Stepwise mutation of a minibinder against a Rhodospirillales CBS domain protein

Target, a CBS domain protein from Rhodospirillales: MTVQAILNVKGSDVVSVLPGERIAGAVRLMMTHGIGAVLVRDEIGVVVGILSERDVMRALAREGAACLDASVASLATRDVICCQPEDGIGHVMGLMTRGRFRHLPVMRDGTLAGLVSIGDIVKHRLAEVETEARSLREYVATG

Starting binder: GESDIDFFVSLFFFFARRLLDTLLELGGANSGSETYKSFEKVAKDIVKKLPEAFKEFLKGKISSEELFSVFESFFDKFDEQFDRI

This is the structural model for those sequences.
């Protein structure tokens, strides 16, 4: 199972904001789209950061509602770890666990191909295990 | 103003719902493990503690910083359990 298989199911569209966008605006996009992170992309589409619900919650706990008026650039994680469509979901899950990342951009030849979350990884792993169990039951039943 | 309060309330419950949904999804994937039991425990704590913290905030007894600090502590608990998978 590869990252490409996840993108084939969830889609490749990624919600993004410019670095100058207000954190409140980014949160409204998260709420509208039902997602836990947005990418930060410059005017030519280069990924320069990621802002997650966790980042926002930490800022709210530290600074209160005043943080919502600050720019996304002031809070977003700039050292974004990415994966490739060909990566196995086990490899990506390892990256997320070891690095404490919940979301990874998917890059193909320097171009954004999508975004995968830990929830996506777990969902597809569960489906994979269920398929294996069904195949084993069929094999036992015929053998 | 009132619109600011409405946005603040919506944001609080949006993040709370997302955390609970994630815990339930991960709990299902890890059924029968110690990790599953700990995700369920975190979910029960959220359902019990976050509404009470929100009521205290509305009564003016705690600040918005204090409210979101309680919420952040559940993200920390989530991270601790997640690292065990």
């Amino acid at each position: 199972m590869t990252v490409q298989a996840i993108l084939n199911v969830k889609g490749s569209d990624v919600v993004s904001v410019l670095p100058g966008e207000r954190i409140a605006g980014a949160v409204r996009l998260m709420m509208t789209h039902g997602i836990g992170a947005v990418l930060v992309r410059d005017e030519i589409g280069v990924v320069v950061g990621i802002l997650s619900e966790r980042d926002v919650m930490r800022a709210l706990a530290r600074e209160g509602a005043a943080c919502l008026d600050a720019s996304v650039a002031s809070l977003a994680t700039r050292d974004v770890i990415c994966c490739q469509p060909e990566d196995g979901i086990g490899h990506v899950m390892g990256l997320m666990t070891r690095g404490r990342f919940r979301h990874l951009p998917v890059m193909r030849d320097g171009t954004l191909a999508g975004l995968v979350s830990i929830g996506d990884i777990v969902k597809h792993r569960l489906a994979e295990v269920e398929t294996e169990a069904r195949s084993l039951r069929e094999y036992v039943a015929t053998g | 103003g009132e619109s600011d309060i409405d946005f603040f309330v919506s944001l609080f419950f949006f993040f709370a719902r997302r955390l609970l949904d994630t815990l339930l999804e991960l709990g299902g994937a890890n059924s029968g493990s110690e990790t599953y039991k700990s995700f369920e425990k975190v979910a029960k704590d959220i359902v019990k503690k976050l509404p009470e913290a929100f009521k205290e905030f509305l009564k003016g007894k705690i600040s918005s910083e204090e409210l979101f600090s309680v919420f952040e502590s559940f993200f920390d608990k989530f991270d601790e359990q997640f690292d065990r998978i």

All structures and binding effects below come from computation, not from measurement.

1. As far as predicted binding goes, L26V with D83V is detrimental. In the starting binder, L26 lies against target V122 and D83 forms a salt bridge with target R100. Valine shortens the first side chain and removes the charge of the second, and the variant has no reliable placement. Either change could be responsible. The starting binder remains the parent sequence.

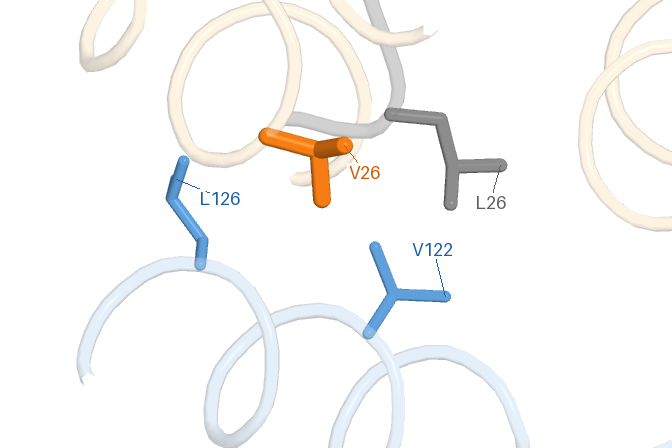
L26V near target V122 and L126, with the old side chain gray, the new one orange and target residues blue. Dashes in these pictures mark polar contacts in a single prediction; a bond that most other predictions lack is treated as absent in the text.

2. Next are F15Y and F78I. Predicted outcome: a large loss of affinity. Binder F15 rests on target E53, V56 and M57, while F78 only grazes target R102. No convincing complex emerges, perhaps because a tyrosine hydroxyl is costly to bury in a mostly nonpolar site. Both mutations are dropped.

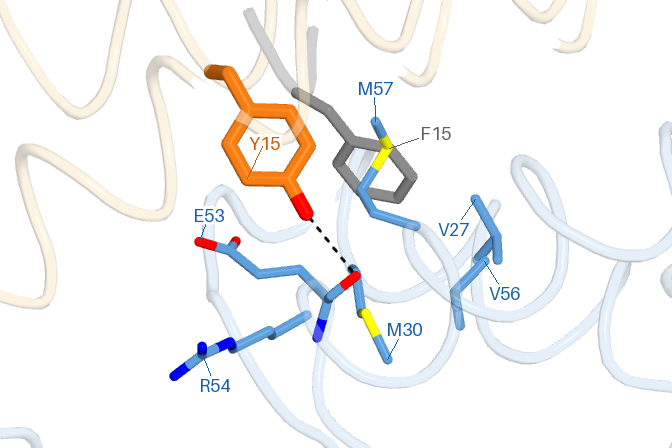
F15Y with target V27, M30, E53, V56 and M57.

3. With L11I and L26H, the binder is predicted to hold the target more tightly. Both sit on helix 1. I11 keeps the contact with target V27 and adds L68, suggesting that its branched shape suits this hydrophobic patch. H26 meets target K123 where leucine met V122, and binder F15 now reaches target M30. Their contributions cannot be separated, and both enter the parent sequence.

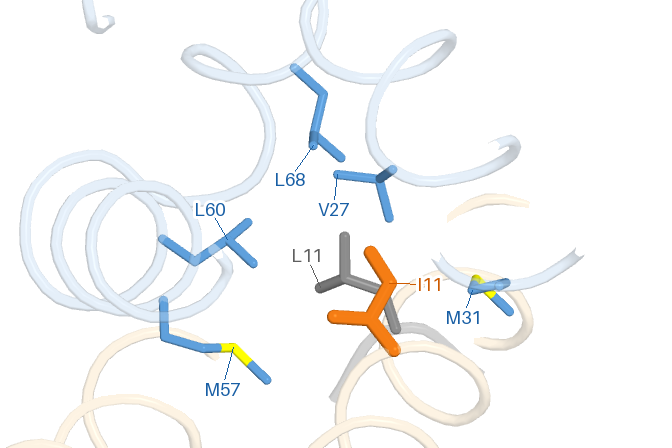
L11I with target V27, M31, L60 and L68.

4. I11L with F15Y is predicted to weaken binding sharply. The parent's I11 and F15 cover nonpolar target side chains, including V27, L68, M30 and M57, but the variant cannot be placed with confidence. The starting binder accommodated L11, so suspicion falls on Y15, as in step 2. Neither mutation is kept.

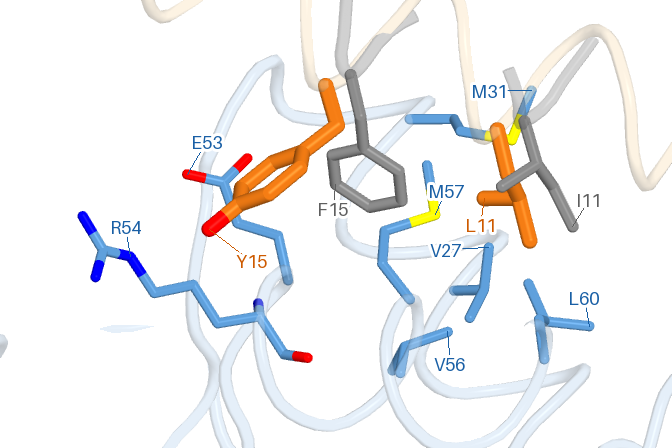
F15Y and I11L overlaid on the parent pose, with target V27, E53, V56 and M57.

5. G28K with E72Y has a favorable computed effect on binding. On helix 3, E72 gives up salt bridges with target R58 and R62, while Y72 lies against R54, M57 and R58 and hydrogen-bonds to R58. Broad ring contact may be worth more here than exposed charge pairing. K28 touches target L126, where glycine had no lasting contact, although binder E25 loses its salt bridge with target K123. Both mutations are carried forward.

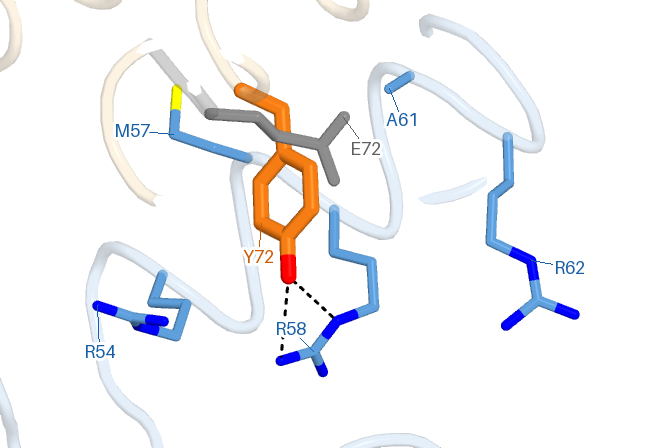
E72Y with target R54, M57, R58 and R62.

6. For the F14W and F75V variant, predicted affinity falls relative to the parent sequence. W14 retains target M30 and M31 but loses G34. V75 keeps only target R54, giving up E53 and M57, and binder F15 loses target V27 and M30. Reduced coverage of the nonpolar surface may outweigh the contacts gained elsewhere. The parent sequence stands.

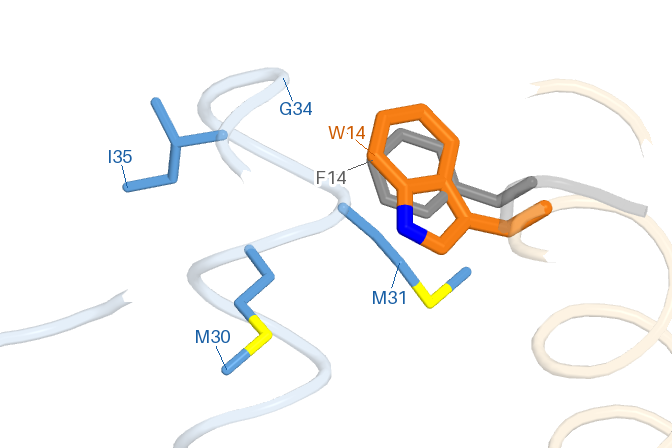
F14W with target M30, M31, G34 and I35.

7. In terms of modelled binding, F8Y, F15I and Y72W together are highly detrimental. They alter the binder's contact with target A65, the ring against target M30 and M57, and the hydroxyl-bearing partner of target R58. Without a dependable structure for the variant, the loss cannot be traced to any one of them. All are discarded.

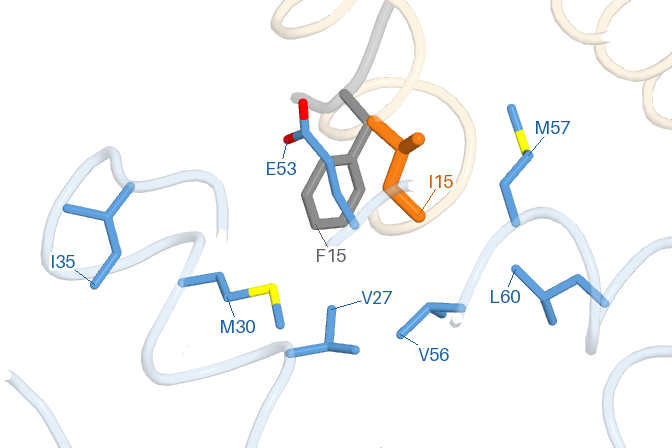
F15I with target V27, M30, E53, V56 and M57.

8. This step combines F71L, F75N and D76E. Predicted outcome: a gain of affinity. L71 preserves the contact with target M57. N75 also touches M57 and hydrogen-bonds to target R102, including through its own backbone. Its amide offers polar pairing that phenylalanine and the valine of step 6 lack, a plausible but unisolated source of the gain. Binder position 76 has no persistent target contact before or after. All three join the parent sequence.

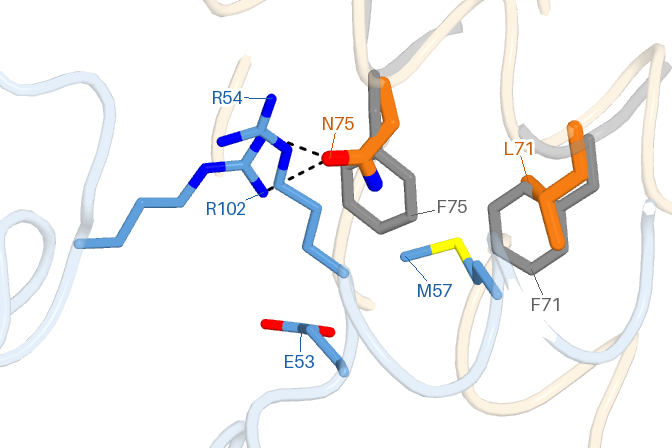
F75N and F71L with target E53, R54, M57 and R102.

9. With A16V and E65Q, the binder appears in the model to bind less tightly. Q65 trades contact with target A61 for R62, hydrogen-bonding to its backbone. Binder position 16 stays off the target, while binder F14, A29 and D79 lose contact with target G34, L126 and R100, respectively. The contacts offer no clear cause, and both mutations are dropped.

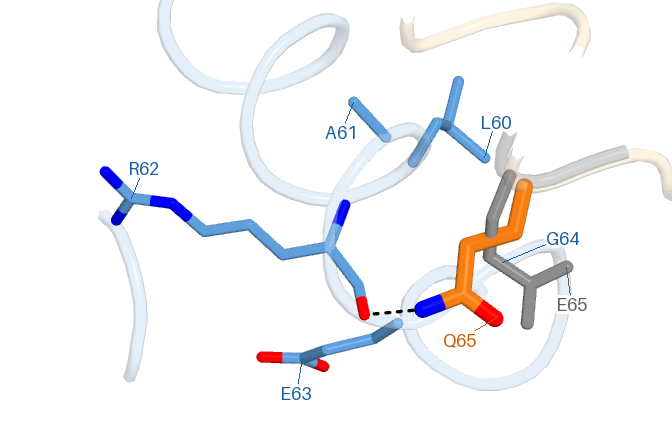
E65Q with target A61, R62, E63 and G64.

10. R18Y with H26E is predicted to weaken binding greatly. Binder R18 forms a salt bridge with target E53 and a hydrogen bond to the G34 backbone. Y18 loses both, though it hydrogen-bonds to target H103. H26, by now resting on target I118 and V122, becomes a glutamate that scarcely reaches V122. Lost charge pairing and a carboxylate beside nonpolar residues could each contribute. Neither is kept.

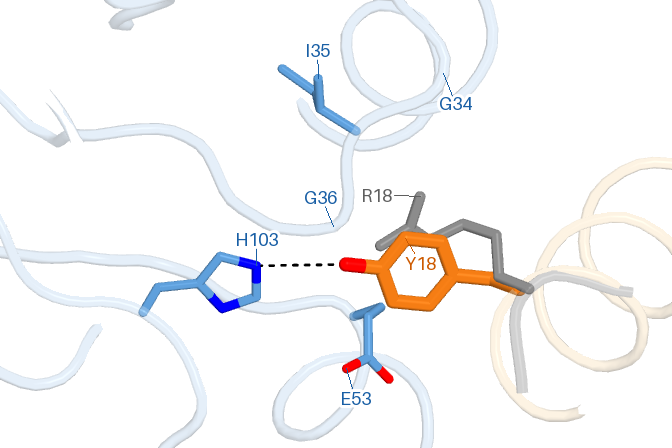
R18Y with target G34, I35, E53 and H103.

11. The computed effect of I11Q with F15I is strongly unfavorable for binding. Glutamine puts a polar amide where binder I11 meets target V27 and L68, and isoleucine removes the ring at position 15. No reliable complex results, consistent with disruption of the hydrophobic center of the interface. The parent sequence is unchanged.

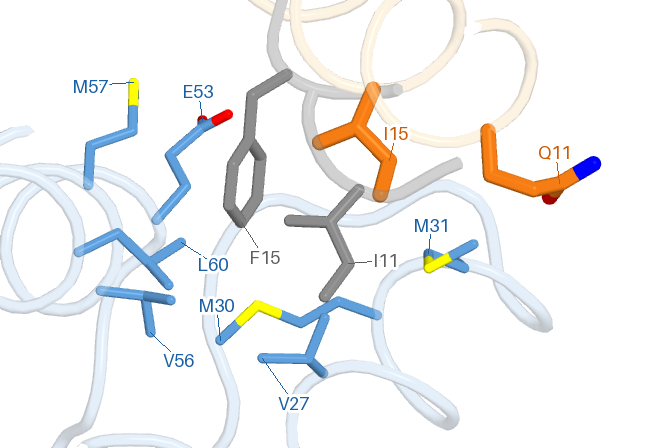
F15I and I11Q overlaid on the parent pose, with target V27, M30, V56 and M57.

12. For the E76K, D79Q and F82R variant, predicted affinity falls steeply. Binder D79 pairs with target R54 and R102, and F82 covers target T97 and I118. The mutations make helix 3 more positive beside an arginine-rich surface, so repulsion may be why the variant finds no settled position. None is retained.

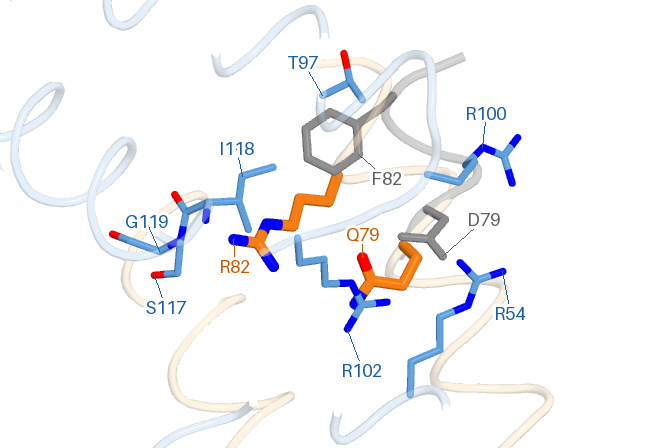
F82R and D79Q overlaid on the parent pose, with target R54, R100, R102 and I118.

13. As far as predicted binding goes, F78Q with D79Q is detrimental. Binder F78 now leans on target R102, alongside the salt bridges of D79. Neither glutamine holds a steady target contact, and the binder shifts, with H26 leaving target V122. Neutral amides seem a poor substitute for this ring and charge together. Both are dropped.

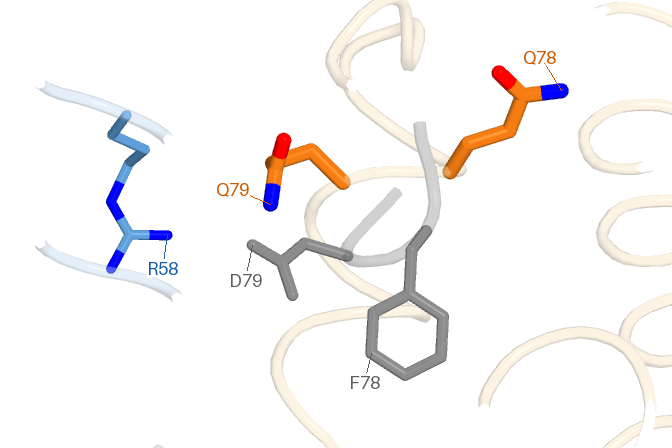
D79Q and F78Q with target R58, the parent binder overlaid on the variant's pose.

14. Next come E65V, L71N and F78Q. Predicted outcome: a large loss of affinity. In the parent sequence these helix 3 positions touch target A61, E63 and G64, then M57, then R102. The variant's placement is uncertain. Asparagine may be too polar for a site where phenylalanine and leucine both fit, but the other mutations cloud that inference. None is kept.

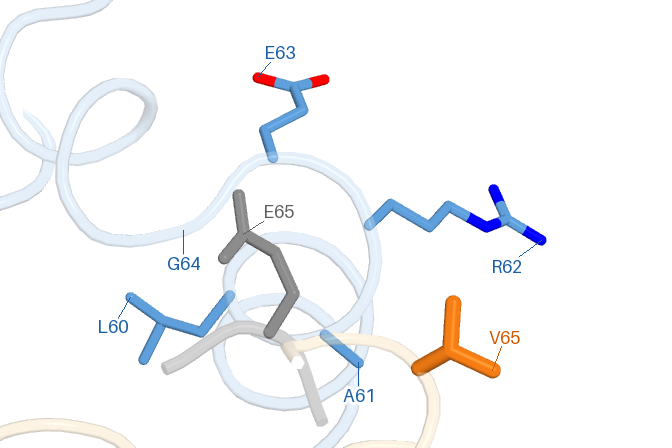
E65V overlaid on the parent pose, with target A61, E63 and G64.

15. With Y72S and F82K, the binder is expected to bind far less tightly. Serine probably cannot span target M57 and R58 as Y72 does, and lysine brings charge to where F82 covers target I118. There is no trustworthy complex to distinguish these explanations. The parent sequence stands.

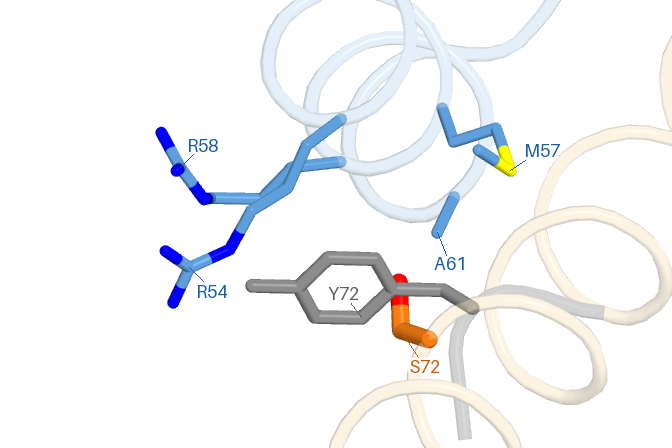
Y72S overlaid on the parent pose, with target R54, M57, R58 and A61.

16. F15G with Y72A is predicted to weaken binding severely. Both remove rings that touch target M57, and glycine may also destabilize helix 1. The variant has no well-defined position on the target, and both mutations are discarded.

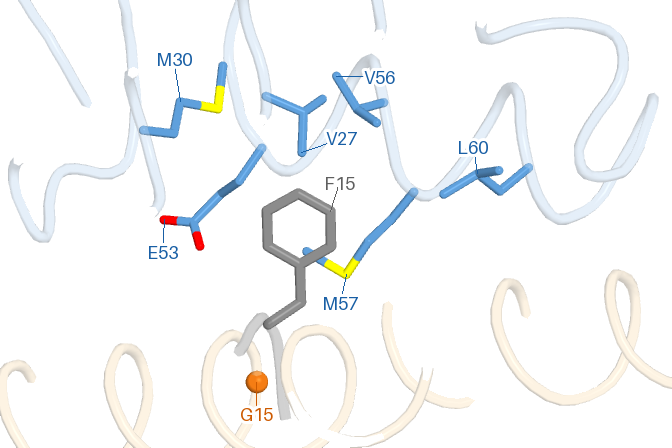
F15G overlaid on the parent pose, with target M30, E53, V56 and M57.

17. The computed effect of F8L with T22L is favorable for binding. L8 keeps the contact with target A65, so a ring seems unnecessary there. L22 brushes target R102, I118 and G119, where threonine made no lasting contact. These small changes do not fully explain the gain. Both mutations are kept.

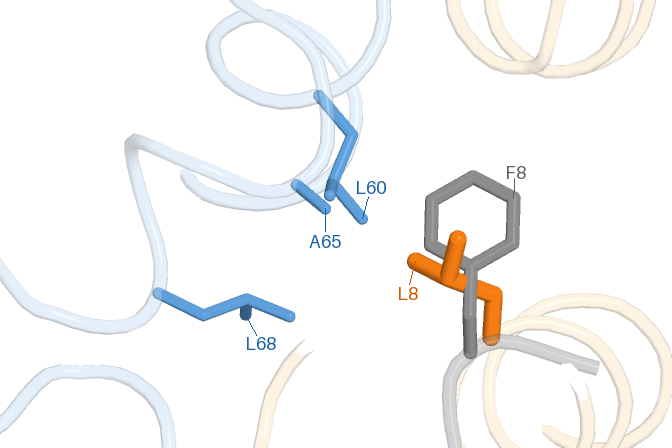
F8L with target L60, A65 and L68.

The step 17 design is the best overall, with a confidently modelled interface and predicted binding far better than that of the starting binder. It carries F8L, L11I, T22L, L26H, G28K, F71L, E72Y, F75N and D76E.

Final binder: GESDIDFLVSIFFFFARRLLDLLLEHGKANSGSETYKSFEKVAKDIVKKLPEAFKEFLKGKISSEELFSVLYSFNEKFDEQFDRI

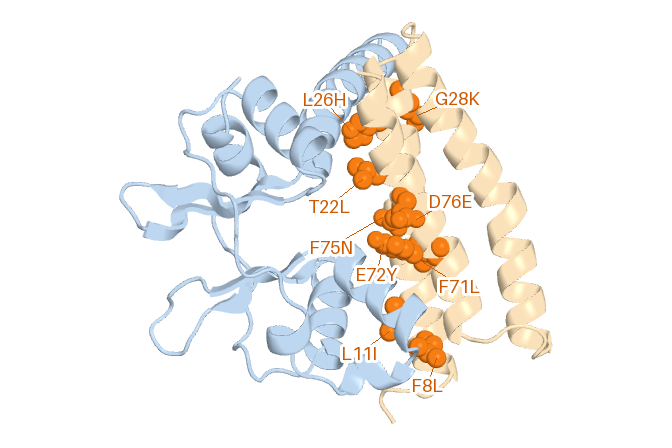
The final complex, with the target pale blue, the binder pale orange and side chains that differ from the start as orange spheres.

The predictions favor a binder that covers the target's hydrophobic patch around V27, M30, M31, V56, M57, L60 and L68. Binder F7, I11, F14 and F15 do this from helix 1, and F68 and L71 from helix 3. Phenylalanine looks especially important at position 15: every variant replacing it fares far worse, though each carries other mutations too. Leucine suffices at binder positions 8 and 71.

Around that patch, the predictions favor matched charges and hydrogen bonds. Binder R18 pairs with target E53 and the G34 backbone. The target's arginines suit a tyrosine at binder position 72 for R58, an asparagine at 75 and a ring at 78 for R102, and aspartates at 79 and 83 for R54, R102 and R100. Binder H26 and F82 cover the nonpolar surface around target I118.

With the caution that every step changes several residues, the predictions argue against polar side chains at binder positions 11 and 71, small ones at 72, positive charge at 82, and removal of the charges at 18, 79 and 83.